# A minibinder against a Bacillaceae MPN domain-containing protein

A loop proline was the landmark of this site on the target, an MPN domain-containing protein from Bacillaceae. The site also included a helix bearing both acidic and hydrophobic side chains, and a short stretch of strand. All structures and binding outcomes described here were computed, not measured.

Target sequence: MTKDKLIIPESCYKVIMEHGRSNLPYESCGLVSGKGRHVQTVWKLVNEIKSDRRYFVGEKVIERTLEQIDKKKEKVIAIYHSHPATEPIPSSYDIVNHPNDELVMMIISYKSDKPQLKCYRVHNKTYNECLFLIDPNS

Starting binder, 79 residues: LLPGYRHRIRILTAEKNGEEYDLYMFIAQNLDEPSLILVYAFLFEGGRRRDFNFVASSERDVERKLKRELAKEGFKLIR

This is the structural model for those sequences.
């Protein structure tokens, strides 16, 4: 069960995609919460660094977001960020700074005309692709 | 973001009376004085925020002090 496919409502995917598109040429980032493998809520965060290769969010913003997640009785499932100009492949910086090997890393790339989402699990300074499904009627 | 500090966020698991809690840990390590590490950690127990804040001198010291502070409130660190 711990390696089960991540289930992402189409509405949640659209929030992530539109957030990344609107933040070009800079990286966007945020949190994804829900229950088990089922995504329920996307938490857009404001990247405080105007960079196409890095993101940073103030600690108080993250703390408030975590409090809101707890109030909804959800858990953090994933952290997402965008790659404005590169493939949706984790950088060494992404791997080193990933906070928990049970959390999914989601990367949405705008290198191609059509955005491409990939999900990963990070273990021992390496990564493996995490399967996901976008639920079209949600 | 503090100037001159490297910032990291970790999510750990703590346990109390058979119940598991996500423990959020914010770490700021001074780049010029790496033995100066600021730790700000918290979890939500029944909707109430519990804080475990301290200063540490190394990553081993972070682990040791975190376990000590958690134990004061009845929590055990489990990955």
């Amino acid at each position: 069960m711990t390696k089960d496919k991540l289930i992402i409502p189409e509405s949640c995917y659209k929030v992530i995609m539109e957030h990344g598109r609107s933040n070009l040429p800079y990286e966007s980032c945020g949190l994804v919460s829900g229950k088990g493998r089922h995504v329920q809520t996307v938490w857009k965060l404001v990247n405080e660094i105007k960079s196409d290769r890095r993101y940073f969010v103030g600690e108080k913003v993250i703390e408030r977001t975590l409090e809101q997640i707890d109030k909804k009785k959800e858990k953090v499932i994933a952290i997402y960020h965008s790659h404005p100009a590169t493939e949706p492949i984790p950088s060494s910086y992404d791997i080193v700074n990933h906070p928990n090997d049970e959390l999914v890393m989601m990367i949405i790339s705008y290198k191609s005309d059509k955005p491409q989402l990939k999900c990963y699990r990070v273990h021992n300074k390496t990564y493996n692709e995490c399967l996901f499904l976008i639920d079209p009627n949600s | 973001l503090l100037p001159g500090y490297r910032h990291r966020i970790r999510i750990l698991t703590a346990e109390k009376n058979g119940e598991e809690y996500d423990l959020y840990m914010f770490i700021a390590q001074n780049l010029d004085e790496p033995s100066l590490i600021l730790v700000y950690a918290f979890l939500f127990e029944g909707g109430r925020r519990r804080d475990f804040n301290f200063v540490a001198s190394s990553e081993r010291d972070v682990e040791r002090k975190l376990k000590r502070e958690l134990a004061k409130e009845g929590f055990k660190l489990i990955r």

The binder presented a β-sheet to the target, with its first strand beside target P99 and the following strands facing the helix, from E59 to D70. Each design was made from the current lead, the best design up to that point, beginning with the starting binder.

## The sheet face and its first strand

With F to I at position 26, binding was expected to be much weaker than the current lead's. On the binder's second strand, F26 had rested against target E59, I62 and E63, whereas the variant could not be placed reliably. A smaller, branched side chain probably covered this patch poorly.

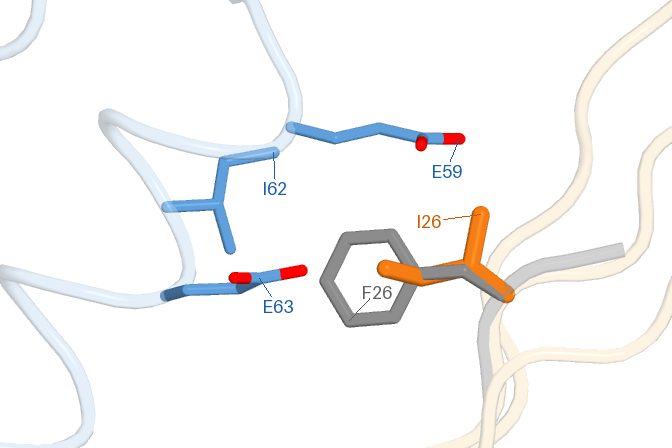
F to I at position 26, laid onto the earlier pose near target E59, I62 and E63, with the old side chain gray, the new one orange and target residues blue. Here and below, any dashes link polar atoms that lie close in one sampled model; the text counts only contacts that most of the models share.

Combining I to G at position 11 with Y to T at position 24 badly hurt predicted binding. Binder I11 had formed backbone hydrogen bonds with target P99 and N100 and packed against them and L103, while binder Y24 had covered target L66. No dependable pose remained. Both substitutions removed packing surface, and their effects could not be separated.

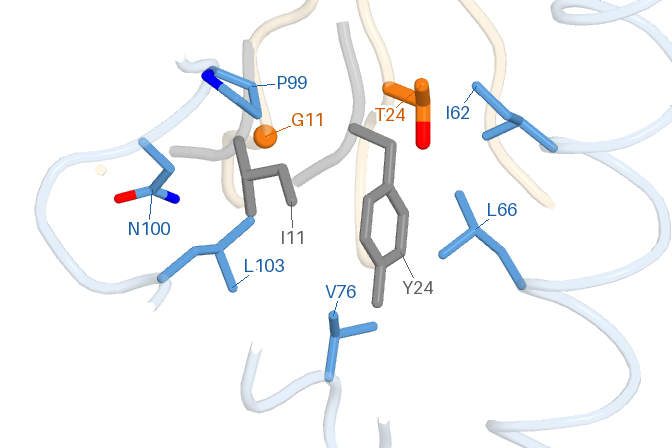
I to G at position 11 and Y to T at position 24, with target L66, P99, N100 and L103.

Relative to the current lead, H to Y at position 7 weakened the modelled association. H7, on the binder's first strand, had only grazed target E59 and N97. The variant's placement was uncertain, so the contacts offered little explanation.

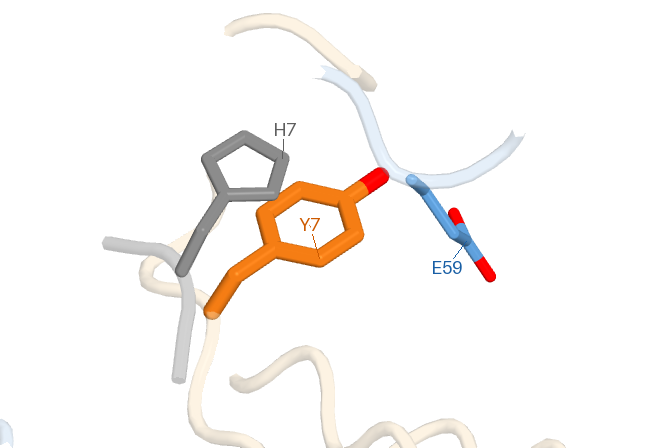
H to Y at position 7, with target E59.

Swapped into the current lead, F to S at position 44 severely impaired predicted binding. This third-strand ring had lain across target L66, E67 and D70, and without it no convincing complex emerged. A small, polar serine presumably could not replace that broad surface.

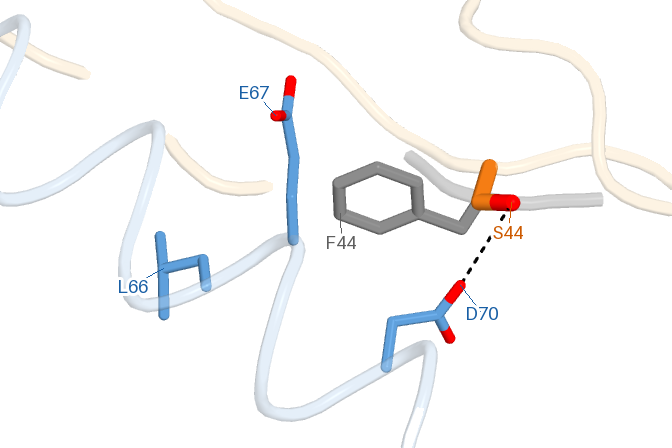
F to S at position 44, with target L66, E67 and D70.

## The acidic helix and its surroundings

The substitution of Y to K at position 40 greatly boosted predicted affinity. The tyrosine, on the third strand, had made no consistent target contact, but the lysine formed a salt bridge with target E63. Binder H7 also gained a hydrogen bond to target E59. A flexible, positive side chain apparently suited this acidic surface, and the design became the current lead.

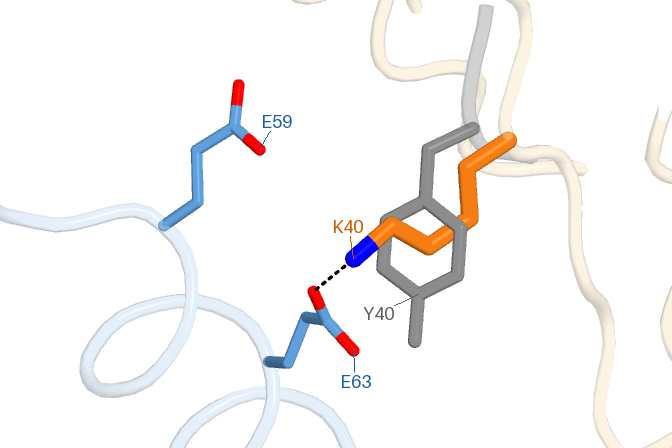
Y to K at position 40, with target E59 and E63.

In this binder, K to N at position 40 sharply reduced computed binding. The salt bridge to target E63 disappeared, as did the bond from binder H7 to target E59. Polarity alone seemed insufficient without lysine's reach and charge.

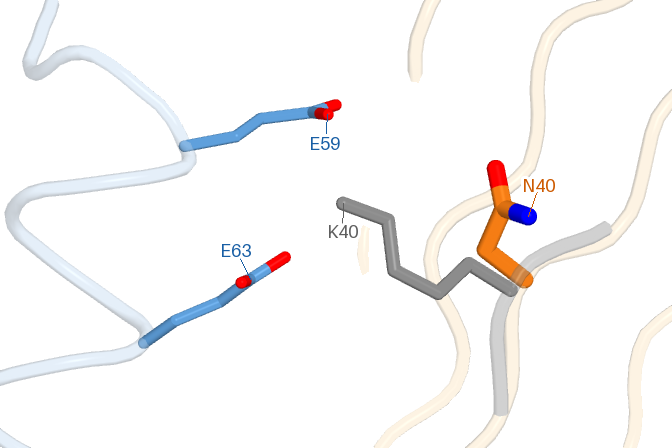
K to N at position 40, with target E59 and E63.

For the design with R to A at position 10 and I to N at position 11, expected binding was far weaker than the current lead's. Both original residues had packed against target P99 and hydrogen-bonded to its backbone, and binder I11 had also engaged target N100. The variant had no reliable pose, and this design alone could not apportion the loss.

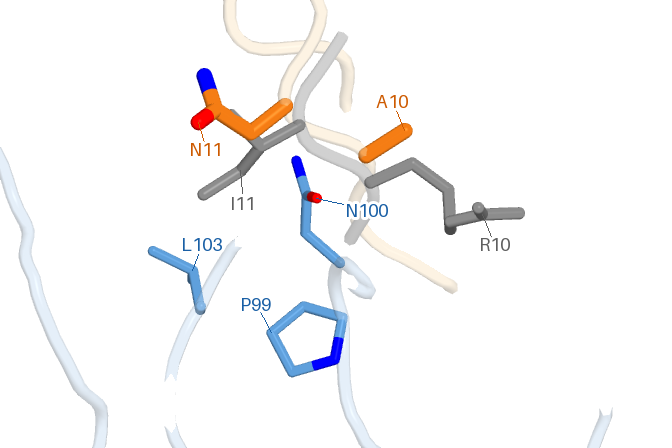
R to A at position 10 and I to N at position 11, with target P99, N100 and L103.

Changing H to N at position 7 hurt predicted binding severely. The histidine had hydrogen-bonded to target E59, whereas asparagine merely brushed target N97. Asparagine can also donate hydrogen bonds, but it may have been too short here.

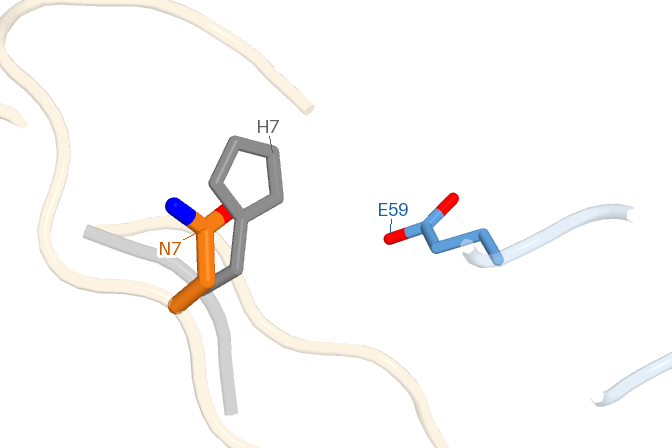
H to N at position 7, with target E59.

Together, K to Y at position 40 and R to H at position 49 weakened the modelled association. The original residues, on the third and fourth strands, had each formed a salt bridge with target E63. Their replacements packed against it and hydrogen-bonded to it, while binder H7 lost its bond to target E59. Target E63 therefore seemed to favor charged partners over largely neutral ones.

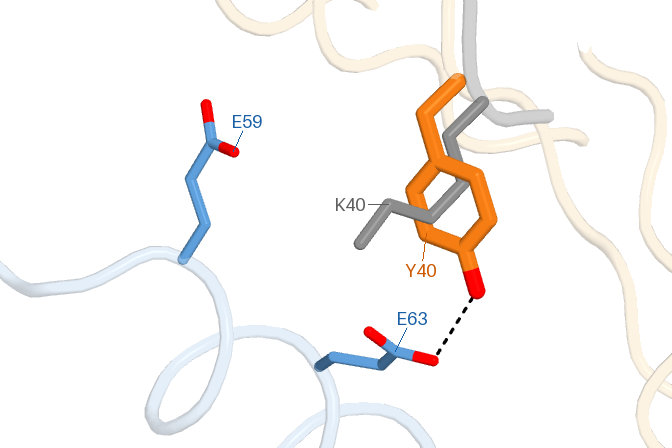
K to Y at position 40, with target E59 and E63.

Introduced into the current lead, F to Y at position 44 greatly impaired computed binding. The ring still met target E67 and D70 but no longer L66. Elsewhere, binder I11 gained packing against target L103, and binder H7 lost its bond to target E59. The added hydroxyl may have shifted the ring off the hydrophobic part of the helix.

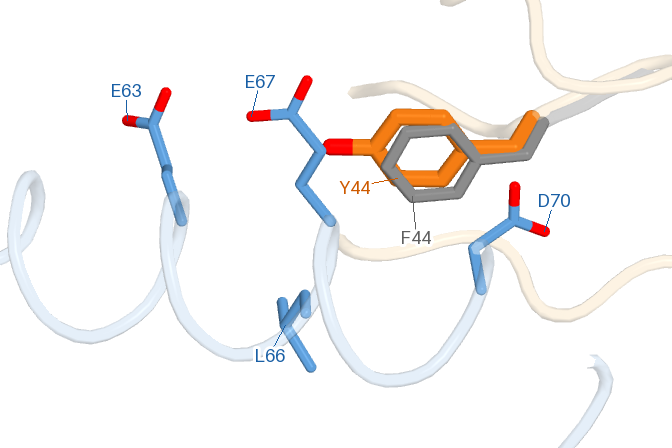
F to Y at position 44, with target L66, E67 and D70.

## The proline loop

The substitution of R to M at position 10 compromised predicted affinity. The first-strand arginine had packed against target P99 and hydrogen-bonded to its backbone. Methionine, long but lacking a side-chain donor, scarcely reached the proline, and the bond between binder H7 and target E59 was lost.

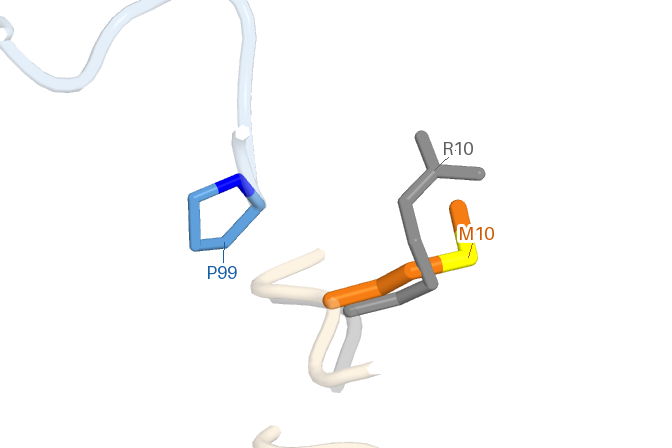
R to M at position 10, with target P99.

In the same lead, R to V at position 10 reduced modelled binding. Valine generally suits a β-strand, but it made only glancing contact with target P99, and binder H7 again lost its hydrogen bond.

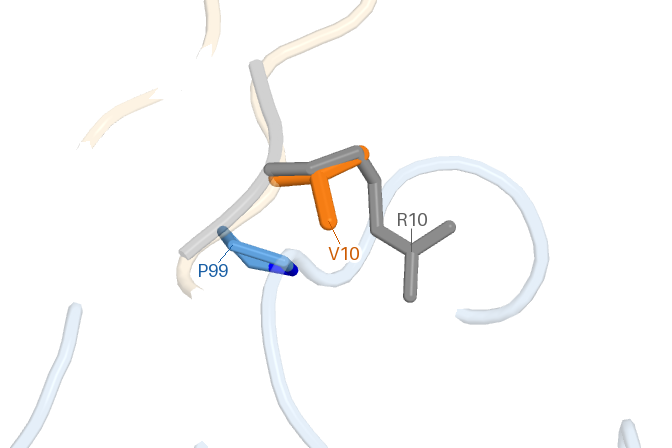
R to V at position 10, with target P99.

With R to A at position 10 alone, binding was expected to be weaker than the current lead's. The contacts changed as they had with methionine and valine, suggesting that arginine's combination of reach and hydrogen bonding mattered. The loss was milder than when I to N at position 11 accompanied it, which implied a separate contribution from binder I11.

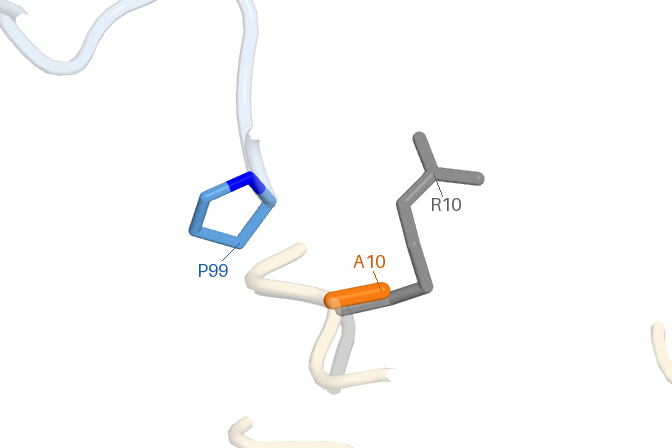
R to A at position 10, with target P99.

## The rim around target K75 and E102

Pairing D to F at position 22 with D to K at position 32 helped predicted binding. On the second strand, a salt bridge to target K75 gave way to packing against K75 and L103. Binder position 32, in a loop, had no persistent target contact before or after, while binder R79 gained a salt bridge with target E102. Burying nonpolar surface, including the lysine's hydrocarbon stem, may have helped, as may the added positive charge, but neither substitution was tested alone. Both were carried forward in the new lead.

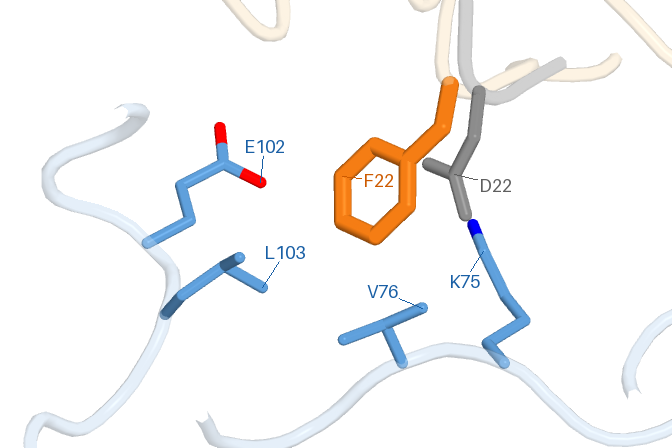
D to F at position 22, with target K75, V76, E102 and L103.

The substitution of R to Q at position 79 lowered computed affinity. The binder's terminal arginine had lain against target E102 and formed a salt bridge with it. Glutamine hardly made contact, probably because it was shorter and uncharged.

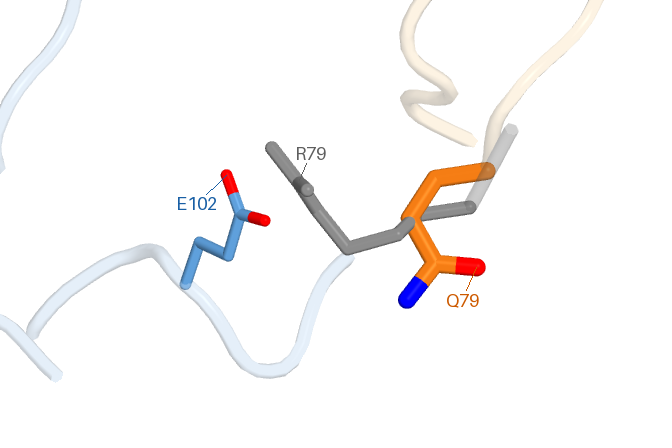
R to Q at position 79, with target E102.

## The surface around target I62

In this binder, I to F at position 9 boosted predicted binding. The first-strand isoleucine had only skimmed target I62 and P99, whereas phenylalanine packed against I62, L66 and P99. The larger ring apparently filled space between helix and loop. This design became the current lead despite losing the hydrogen bond from binder H7 to target E59.

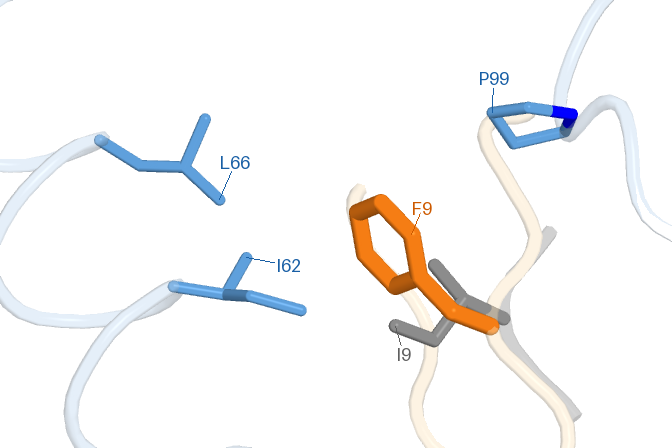
I to F at position 9, with target I62, L66 and P99.

Relative to the current lead, H to L at position 7 with L to R at position 12 left the modelled association about the same. Position 7 traded faint contact with target E59 for packing against target F56, and position 12, on the same strand, still only grazed target N100. Binder R10 gained a hydrogen bond to the backbone of target V96. The added contacts brought no clear benefit, and the lead was retained.

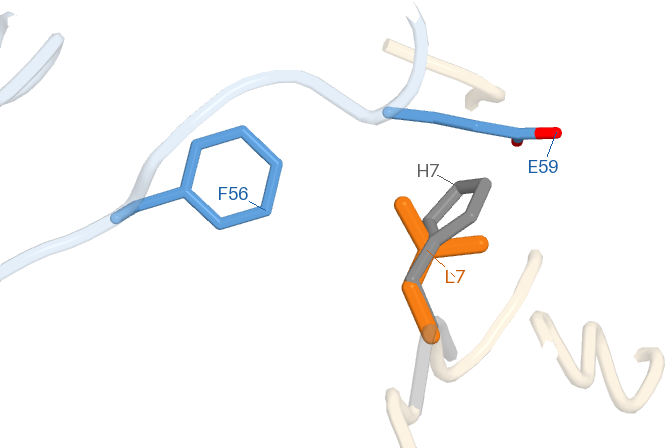
H to L at position 7, with target F56 and E59.

Swapped in together, F to W at position 26 and F to T at position 44 severely impaired predicted binding. Binder F26 had covered target E59 and I62, and binder F44 had covered target L66, E67 and D70. The variant could not be positioned with confidence. Crowding by tryptophan, lost packing with threonine, or both could have been responsible.

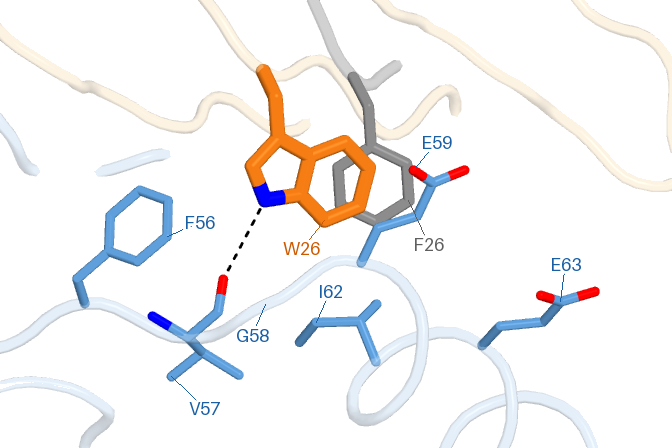
F to W at position 26, with target F56, E59, I62 and E63.

## The interface as a whole

The best design carried I to F at position 9, D to F at position 22, D to K at position 32 and Y to K at position 40. Its interface was modelled with confidence, and its predicted binding was far better than the starting binder's.

Its sequence: LLPGYRHRFRILTAEKNGEEYFLYMFIAQNLKEPSLILVKAFLFEGGRRRDFNFVASSERDVERKLKRELAKEGFKLIR

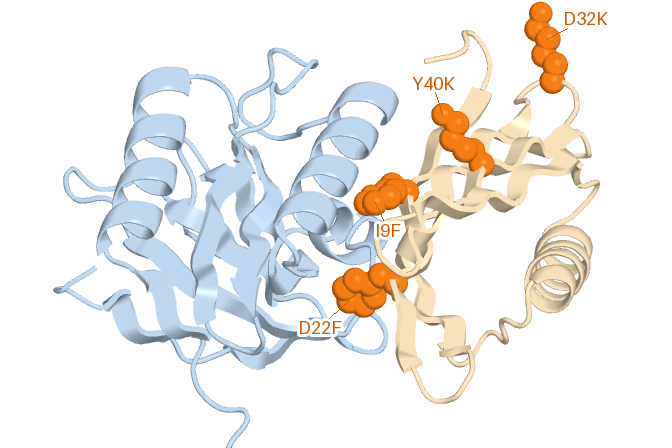
The whole complex, with the target pale blue, the binder pale orange and the side chains that differ from the start as orange spheres.

The predictions favored an aromatic face over target I62 and L66, built from binder F9, Y24, F26, F42 and F44, with F22 at the rim against target K75, V76 and L103. They also favored long, positive side chains beside the acidic helix: binder K40 at target E63, and binder R49 at target E63 and E67. At the proline loop, the preferred binder residues were R10, for its hydrogen bond, and I11, for packing alongside backbone pairing. Arginine was also preferred to glutamine at position 79, although its salt bridge was not among the best design's main contacts.

The predictions disfavored smaller side chains at positions 26 and 44, even an added hydroxyl at 44, and neutral residues at 10, 40 and 79. Tyrosine and asparagine fared poorly at position 7, while leucine was tolerated in a later, paired design.